Designing a nanobody against a Roseibium surface protein

The surface this nanobody covers has a stretch of strands, where proline, leucine and glycine offer a largely nonpolar platform, and a helix bearing charged and polar side chains. It belongs to an RT0821/Lpp0805 family surface protein from Roseibium, possibly a single domain of it.

Target sequence: MQVGTDDLKTPTILTGSIPSAADEAYTDLSVEDRQSIAKNFDTLDKDLASGAGLDDLKLPWLNGISGNSGTISEINSTAFTQTGCLGFKTTANTISGIKLYSGTACRDITQKFAVTALTVSDA

Starting nanobody: QVQLVESGGGLVQAGGSLRLSCAASGFIRDDDVFYWYRQAPGKEREWVAAIQWGSGLTEYADSVKGRFTISRDNAKNTVYLQMNSLKPEDTAVYYCYVYQDDAYWGQGTQVTVSA

This is the structural model for those sequences.
């Protein structure tokens, strides 16, 4: 990363050889876990462009294959009209304990959401 | 493709208990998740509890943890919500819900908790 040598107070930029908060999140949560999270967004029947009621909304996800589960919160649709994407946070109860994650889920051409980005929140 | 019918609502005093039932008919997959939602007058519908049909894995909203228990009986195609230590704030219409490729809602059952 060419930018990181001159600006040490800007966002941390990791080169490809160092584990990241995204790497940790994808290690913690399987493809099936992420699918279980995204299905919740398919259930939303509100006008996502308006964002009304989403801030306080809590939605569970459960993946019986992994045994992992959690609760989605802080759903943010401010960019939904422009991007087709929602921001969110979720807890996850895994064998490694409970962590908090931040993520992005985007609607594809089939009108179904998929998680497209996920990071451990504190990183 | 799925029909859901709730029952078991009623009037109960604070501190009391009720058990709601949601009878499901149609095709149910092991990975289907059944939910209880509730809606109080003038408020948005909110999630209460969820159970995955095959695994029995559960999650609860913070407001009901320790008081409500979701369960299912695979042989009867029925999901239950045992509600203990009820509070006036629990007064709402309770809905059973499953999302497969489309959303399927029950008709709702009224729970009223008097002070």
């Amino acid at each position: 990363m060419q930018v990181g040598t001159d600006d040490l107070k800007t966002p941390t930029i990791l080169t490809g050889s160092i584990p990241s908060a995204a790497d940790e999140a994808y290690t913690d949560l399987s493809v099936e876990d992420r699918q279980s999270i995204a299905k919740n967004f398919d259930t939303l029947d509100k006008d996502l462009a308006s964002g009304a009621g989403l801030d306080d909304l809590k939605l569970p996800w459960l993946n019986g294959i992994s045994g992992n589960s959690g609760t989605i919160s802080e759903i943010n649709s401010t960019a939904f009209t422009q991007t087709g994407c929602l921001g969110f946070k979720t807890t996850a109860n895994t064998i490694s304990g409970i962590k908090l994650y931040s993520g992005t889920a985007c609607r594809d051409i089939t009108q179904k959401f998929a998680v497209t980005a996920l990071t451990v929140s504190d990183a | 493709q799925v029909q859901l019918v709730e029952s078991g609502g009623g009037l109960v005093q604070a501190g009391g208990s009720l058990r709601l039932s949601c009878a499901a008919s149609g095709f149910i997959r092991d990975d289907d998740v059944f939910y209880w939602y509730r809606q109080a007058p003038g408020k948005e519908r909110e999630w209460v509890a969820a159970i995955q049909w095959g695994s029995g894995l559960t999650e609860y909203a913070d407001s009901v943890k320790g008081r409500f228990t979701i369960s299912r009986d695979n042989a009867k195609n029925t999901v239950y919500l045992q509600m203990n230590s009820l509070k006036p704030e629990d007064t709402a219409v309770y809905y059973c819900y499953v999302y497969q490729d489309d959303a399927y809602w029950g008709q709702g059952t009224q729970v009223t908790v008097s002070a």

All structures and binding effects here are predicted by computation, not measured. Numbering is sequential along each chain, not by an antibody scheme.

At the start, the binder's Val33 and Leu57 rest on target Leu62, its Tyr35, Trp47 and Ala50 on target Pro60, and its Tyr99 on the target helix at Thr43. Each round mutates the baseline, the best design so far.

Round 1. Q: What does D31N/L57M, in CDR1 and CDR2, do to the starting design? A: It ranks far worse. Binder Asp31 has no steady contact, while Leu57 lies against target Leu62 and Gly67. The variant yields no reliable pose, so contacts cannot show whether the lost charge or the more flexible methionine matters.

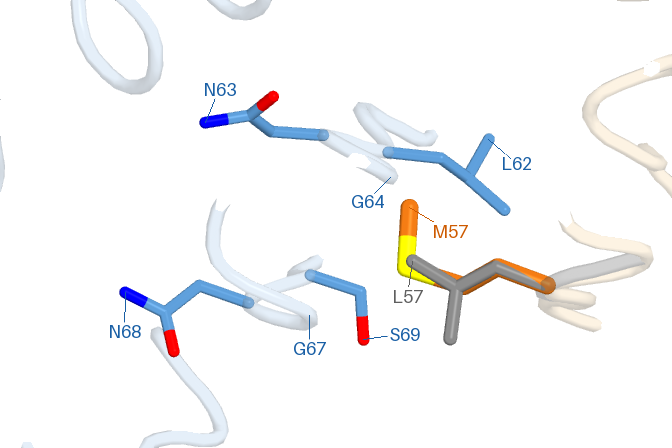
L57M, with the variant laid onto the earlier pose, near target Leu62 and Gly67 (old side chain gray, new orange, target blue). In every panel, a dashed line is a polar contact in that particular model; the discussion ignores those that don't recur across predictions.

Round 2. Q: How does the CDR2 pair L57F/T58I fare? A: It underperforms badly in silico, again without a trustworthy pose. Binder Thr58 only grazes target Leu62 in the baseline. An aromatic ring may fit poorly where Leu57 sits, but the mutations cannot be separated.

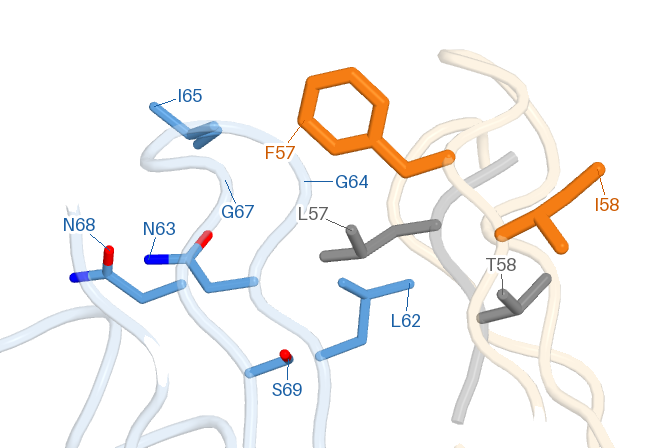
L57F/T58I beside target Leu62, Asn63 and Gly67.

Round 3. Q: What happens with V33D/Q52E, which adds acids to CDR1 and CDR2? A: The variant is predicted to bind more tightly and becomes the baseline. Asp33 keeps valine's contact with target Leu62 and adds a salt bridge to Lys39. Glu52 retains glutamine's hydrogen bond to the target Gly64 backbone and also meets Leu62. The binder's Asp31 backbone now bonds to Lys39, and its Tyr35 to Asn40. Charge pairing with the helix plausibly helps, though neither mutation is tested alone.

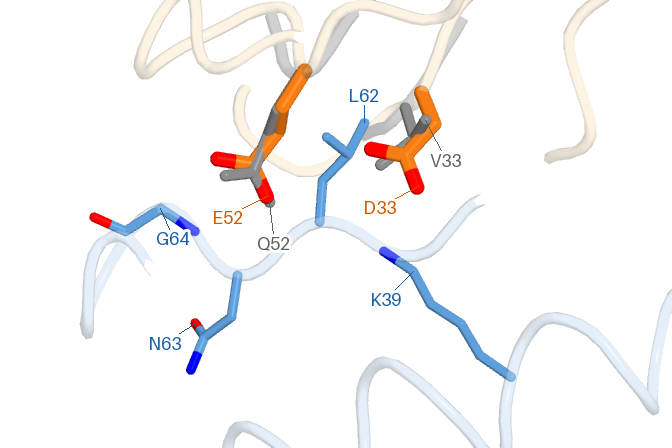
V33D/Q52E with target Lys39, Leu62 and Gly64.

Round 4. Q: And Y35I/E52T/E59I, across the same loops? A: It is superior by the score, and all three mutations carry forward. Ile35 stays on target Pro60 without tyrosine's bond to Asn40. Thr52 keeps the Leu62 contact but drops the Gly64 bond. Ile59 covers target Leu62, Ser69 and Gly70 as glutamate does, minus the hydrogen bonds. Nonpolar side chains may suit this platform because burying them costs less than stripping water from polar groups.

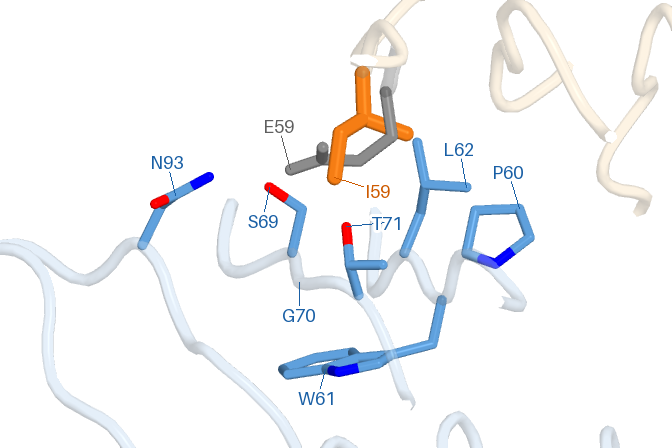
E59I among target Leu62, Ser69 and Gly70.

Round 5. Q: What comes of reverting two positions with I35Y/T52E? A: The design ranks worse. Tyr35 touches target Pro60 just as isoleucine does, and Glu52 trades the Leu62 contact for the Gly64 backbone bond. These contacts do not explain the decline.

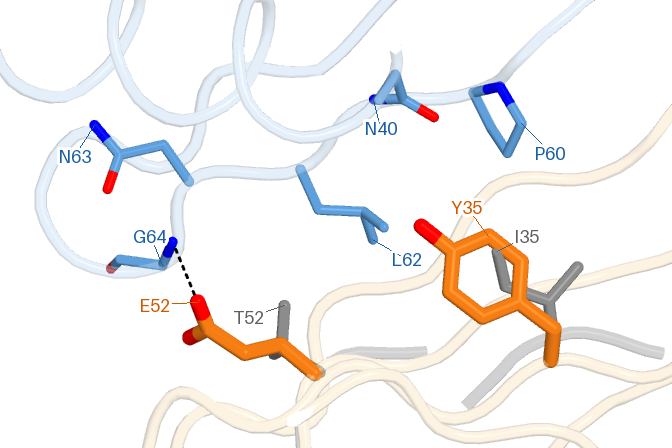
I35Y/T52E with target Pro60, Leu62 and Gly64.

Round 6. Q: How does A50L/I51M/Y97N, in CDR2 and CDR3, compare? A: It is inferior by the score. Leu50 extends alanine's reach from target Pro60 to Leu62, while positions 51 and 97 give up faint contacts with Leu62 and Thr43. Binder Asp33, Leu57 and Ile59 each lose some packing despite gains elsewhere, so the larger leucine may displace its neighbours.

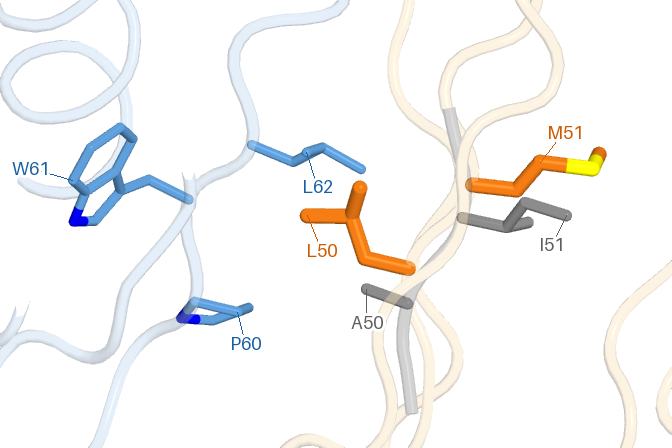
A50L/I51M near target Pro60, Trp61 and Leu62.

Round 7. Q: What is the effect of D31S/L57R? A: Predicted binding is much weaker. Position 31 just brushes target Lys39 either way. Arg57 hydrogen-bonds to the target Gly67 backbone but abandons Leu62, and binder Ile59 comes off Gly70. New contacts, including a salt bridge from framework Arg45 to target Asp47, apparently fail to compensate.

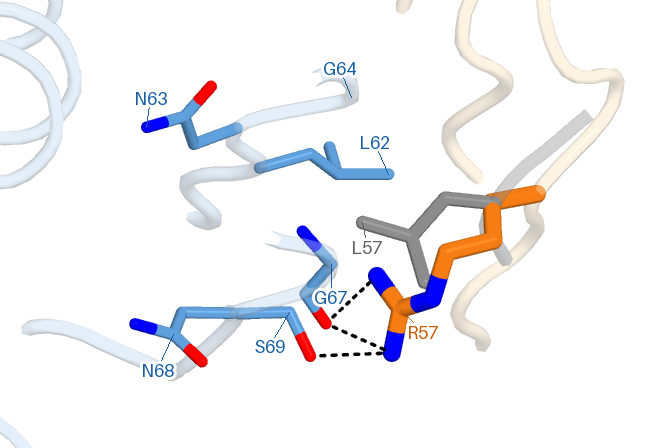
L57R with target Leu62, Gly67 and Ser69.

Round 8. Q: What about D33L/L57T/Y99N, one mutation in each CDR? A: It underperforms the baseline in silico. Leu33 still touches target Leu62 but cannot form a salt bridge with Lys39. Thr57 keeps Leu62 and exchanges Gly67 packing for a Gly64 backbone bond. Asn99 adds hydrogen bonds to the target helix at Lys39 and Thr43. The lost charge pair is one possible cause.

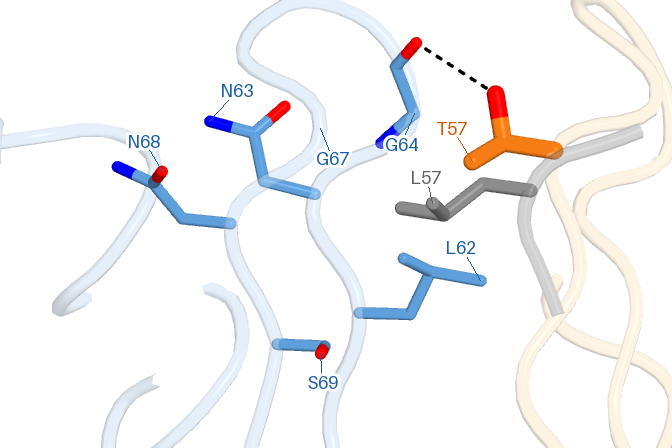
L57T near target Leu62, Gly64 and Gly67.

Round 9. Q: Where does I35Y/I59E, restoring two starting residues, land? A: It ranks worse. Tyr35 stays on target Pro60, and Glu59 hydrogen-bonds to Ser69, Asn93 and the Gly70 backbone, while binder Asp33 slips off Leu62. More hydrogen bonds need not improve a design, although tyrosine may be the drawback here.

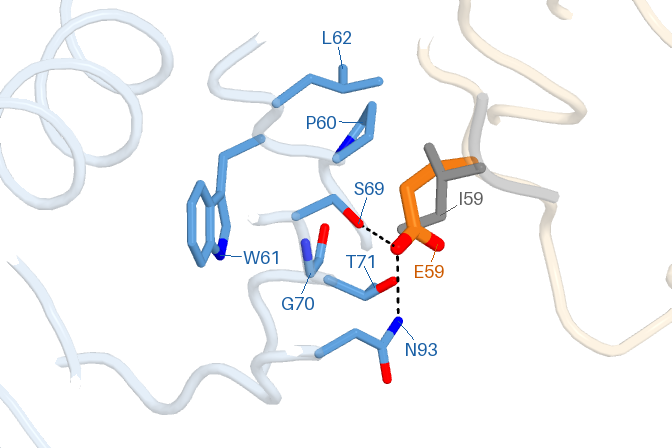
I59E with target Ser69, Gly70 and Asn93.

Round 10. Q: What does D33K/I35V/S55K do in CDR1 and CDR2? A: It is far inferior by the score, and no dependable pose emerges. In the baseline these positions meet target Lys39 and Leu62, Pro60, and Gly64, respectively. Repulsion between binder Lys33 and target Lys39 is a reasonable but unconfirmed explanation.

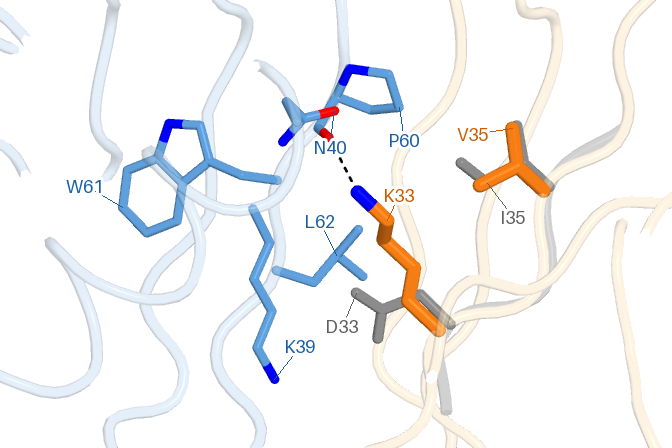
D33K/I35V near target Lys39, Pro60 and Leu62.

Round 11. Q: How does CDR2 take I51S/T52R? A: The variant is predicted to bind more weakly. Position 51 remains marginal to the interface. Arg52 replaces threonine's packing on target Leu62 with a bond to that residue's backbone. A long, positive side chain may fit poorly here, or serine may support the loop less well.

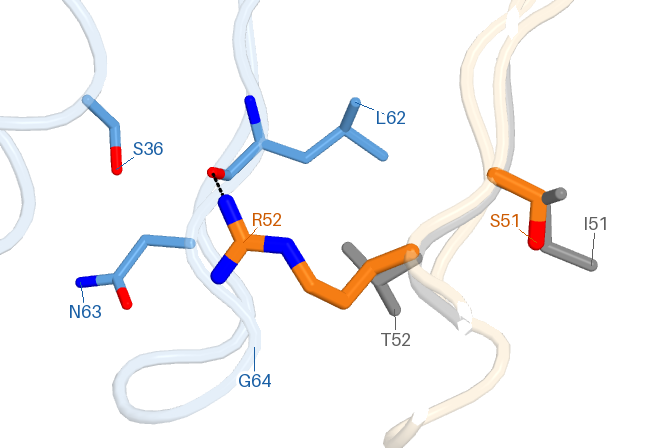
I51S/T52R with target Leu62, Asn63 and Gly64.

Round 12. Q: What follows from T52I/T58S/I59V, all in CDR2? A: It ranks worse. Ile52 adds target Asn63 to its Leu62 contact, and position 58 still hardly touches. The shorter Val59 no longer reaches target Gly70, while binder Asp33 and Ser55 lose packing on Leu62 and Gly64. The fit may be looser overall.

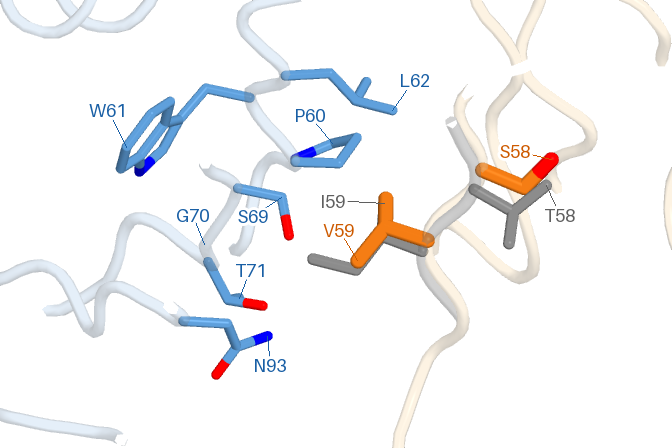
I59V/T58S beside target Leu62, Ser69 and Gly70.

Round 13. Q: What results from T52E/A103S, in CDR2 and CDR3? A: It outperforms the baseline in silico and replaces it. Glu52 gives up threonine's Leu62 contact and recovers the target Gly64 backbone bond. Ser103 skims target Thr43, where alanine has no steady contact, and binder Tyr99 gains Asp42. Because round 5 also includes T52E, suspicion there shifts toward Tyr35, though Ser103 could contribute here.

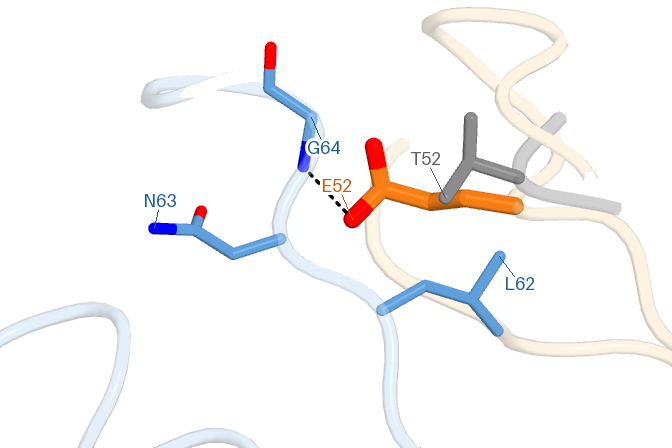
T52E with target Leu62, Asn63 and Gly64.

Round 14. Q: How does I35Y/G54S, in CDR1 and CDR2, perform? A: It ranks far worse. Position 35 keeps target Pro60, and position 54 has no lasting contact before or after, so the contacts offer no explanation. Tyrosine again accompanies a decline, but the loop may also need glycine's backbone freedom.

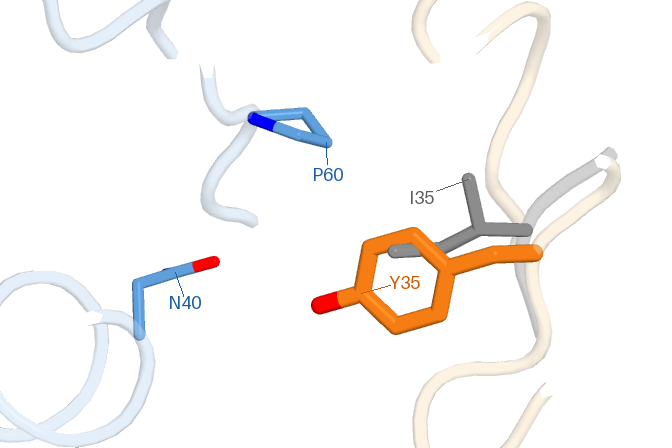
I35Y near target Asn40 and Pro60.

Round 15. Q: What does D31L/D33E/L57Y bring? A: Modelled binding is much weaker. Leu31 loses the backbone bond to target Lys39, while Glu33 keeps the salt bridge and adds a bond to Ser36. Tyr57 spreads onto target Gly64 and Ser69, hydrogen-bonding to Ser69 and the Gly67 backbone. Binder Ala50 and Ile59 leave Pro60 and Gly70, so the ring may gain contacts by unsettling its neighbours.

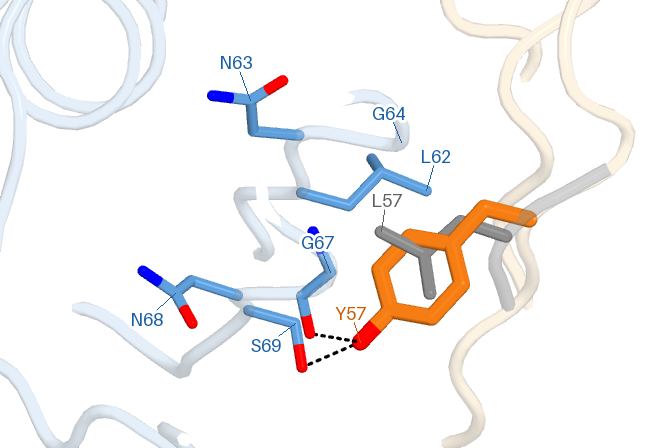
L57Y among target Leu62, Gly64, Gly67 and Ser69.

Round 16. Q: How does S55H/Y99P, in CDR2 and CDR3, turn out? A: It is inferior by the score. His55 adds target Ile65 to serine's Gly64 contact, but binder Glu52 swaps its Gly64 hydrogen bond for packing. Pro99 keeps target Thr43 and loses tyrosine's contact with Asp42. Either loss could matter.

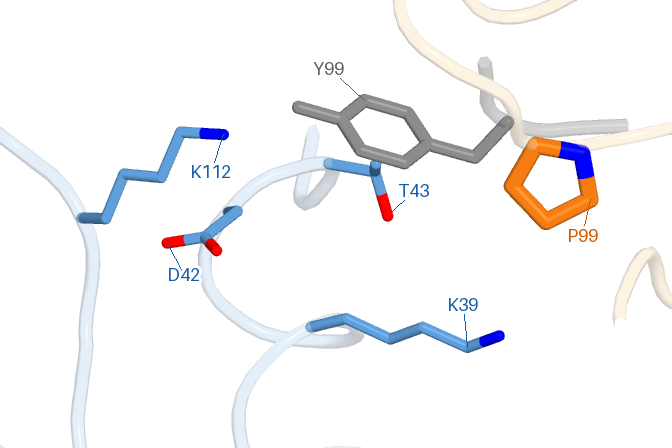
Y99P with target Lys39, Asp42, Thr43 and Lys112.

The best design overall is that of round 13. It carries V33D/Y35I/Q52E/E59I/A103S, ranks far better than the start and has a confidently predicted interface.

Final nanobody: QVQLVESGGGLVQAGGSLRLSCAASGFIRDDDDFIWYRQAPGKEREWVAAIEWGSGLTIYADSVKGRFTISRDNAKNTVYLQMNSLKPEDTAVYYCYVYQDDSYWGQGTQVTVSA

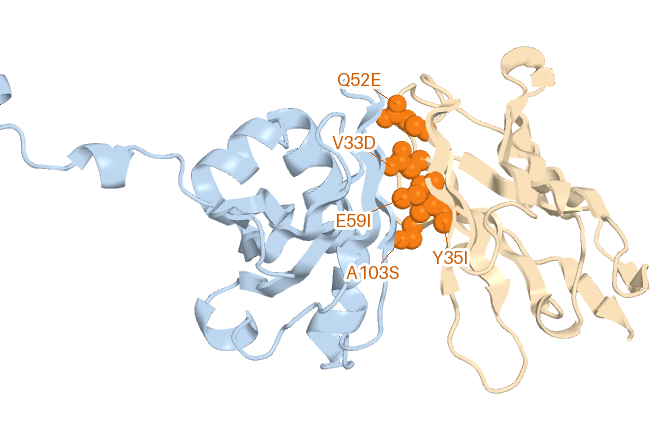
The final complex, target pale blue and binder pale orange, with side chains that differ from the start as orange spheres.

What this target wants is inferred from combined mutations, so single positions remain uncertain. The predictions favor nonpolar cover for the strands: binder Ile35, Trp47 and a small Ala50 on target Pro60, with Leu57 and Ile59 over Leu62 and the nearby glycines. Around that patch they favor polar partners, with binder Asp33 and the Asp31 backbone meeting target Lys39, and Glu52 bonding to the Gly64 backbone. In the best model, binder Ser55 also rests on Gly64, Tyr99 lies against Asp42 and Thr43, and Asp101 pairs with Lys112.

The predictions disfavor designs that remove the acid at binder position 33, return tyrosine to 35 or put arginine at 52. Every design replacing Leu57 ranks worse, though the steepest of those falls also involve Asp31 or Thr58. They give no reason to pursue extra contacts at the expense of the packing already in place.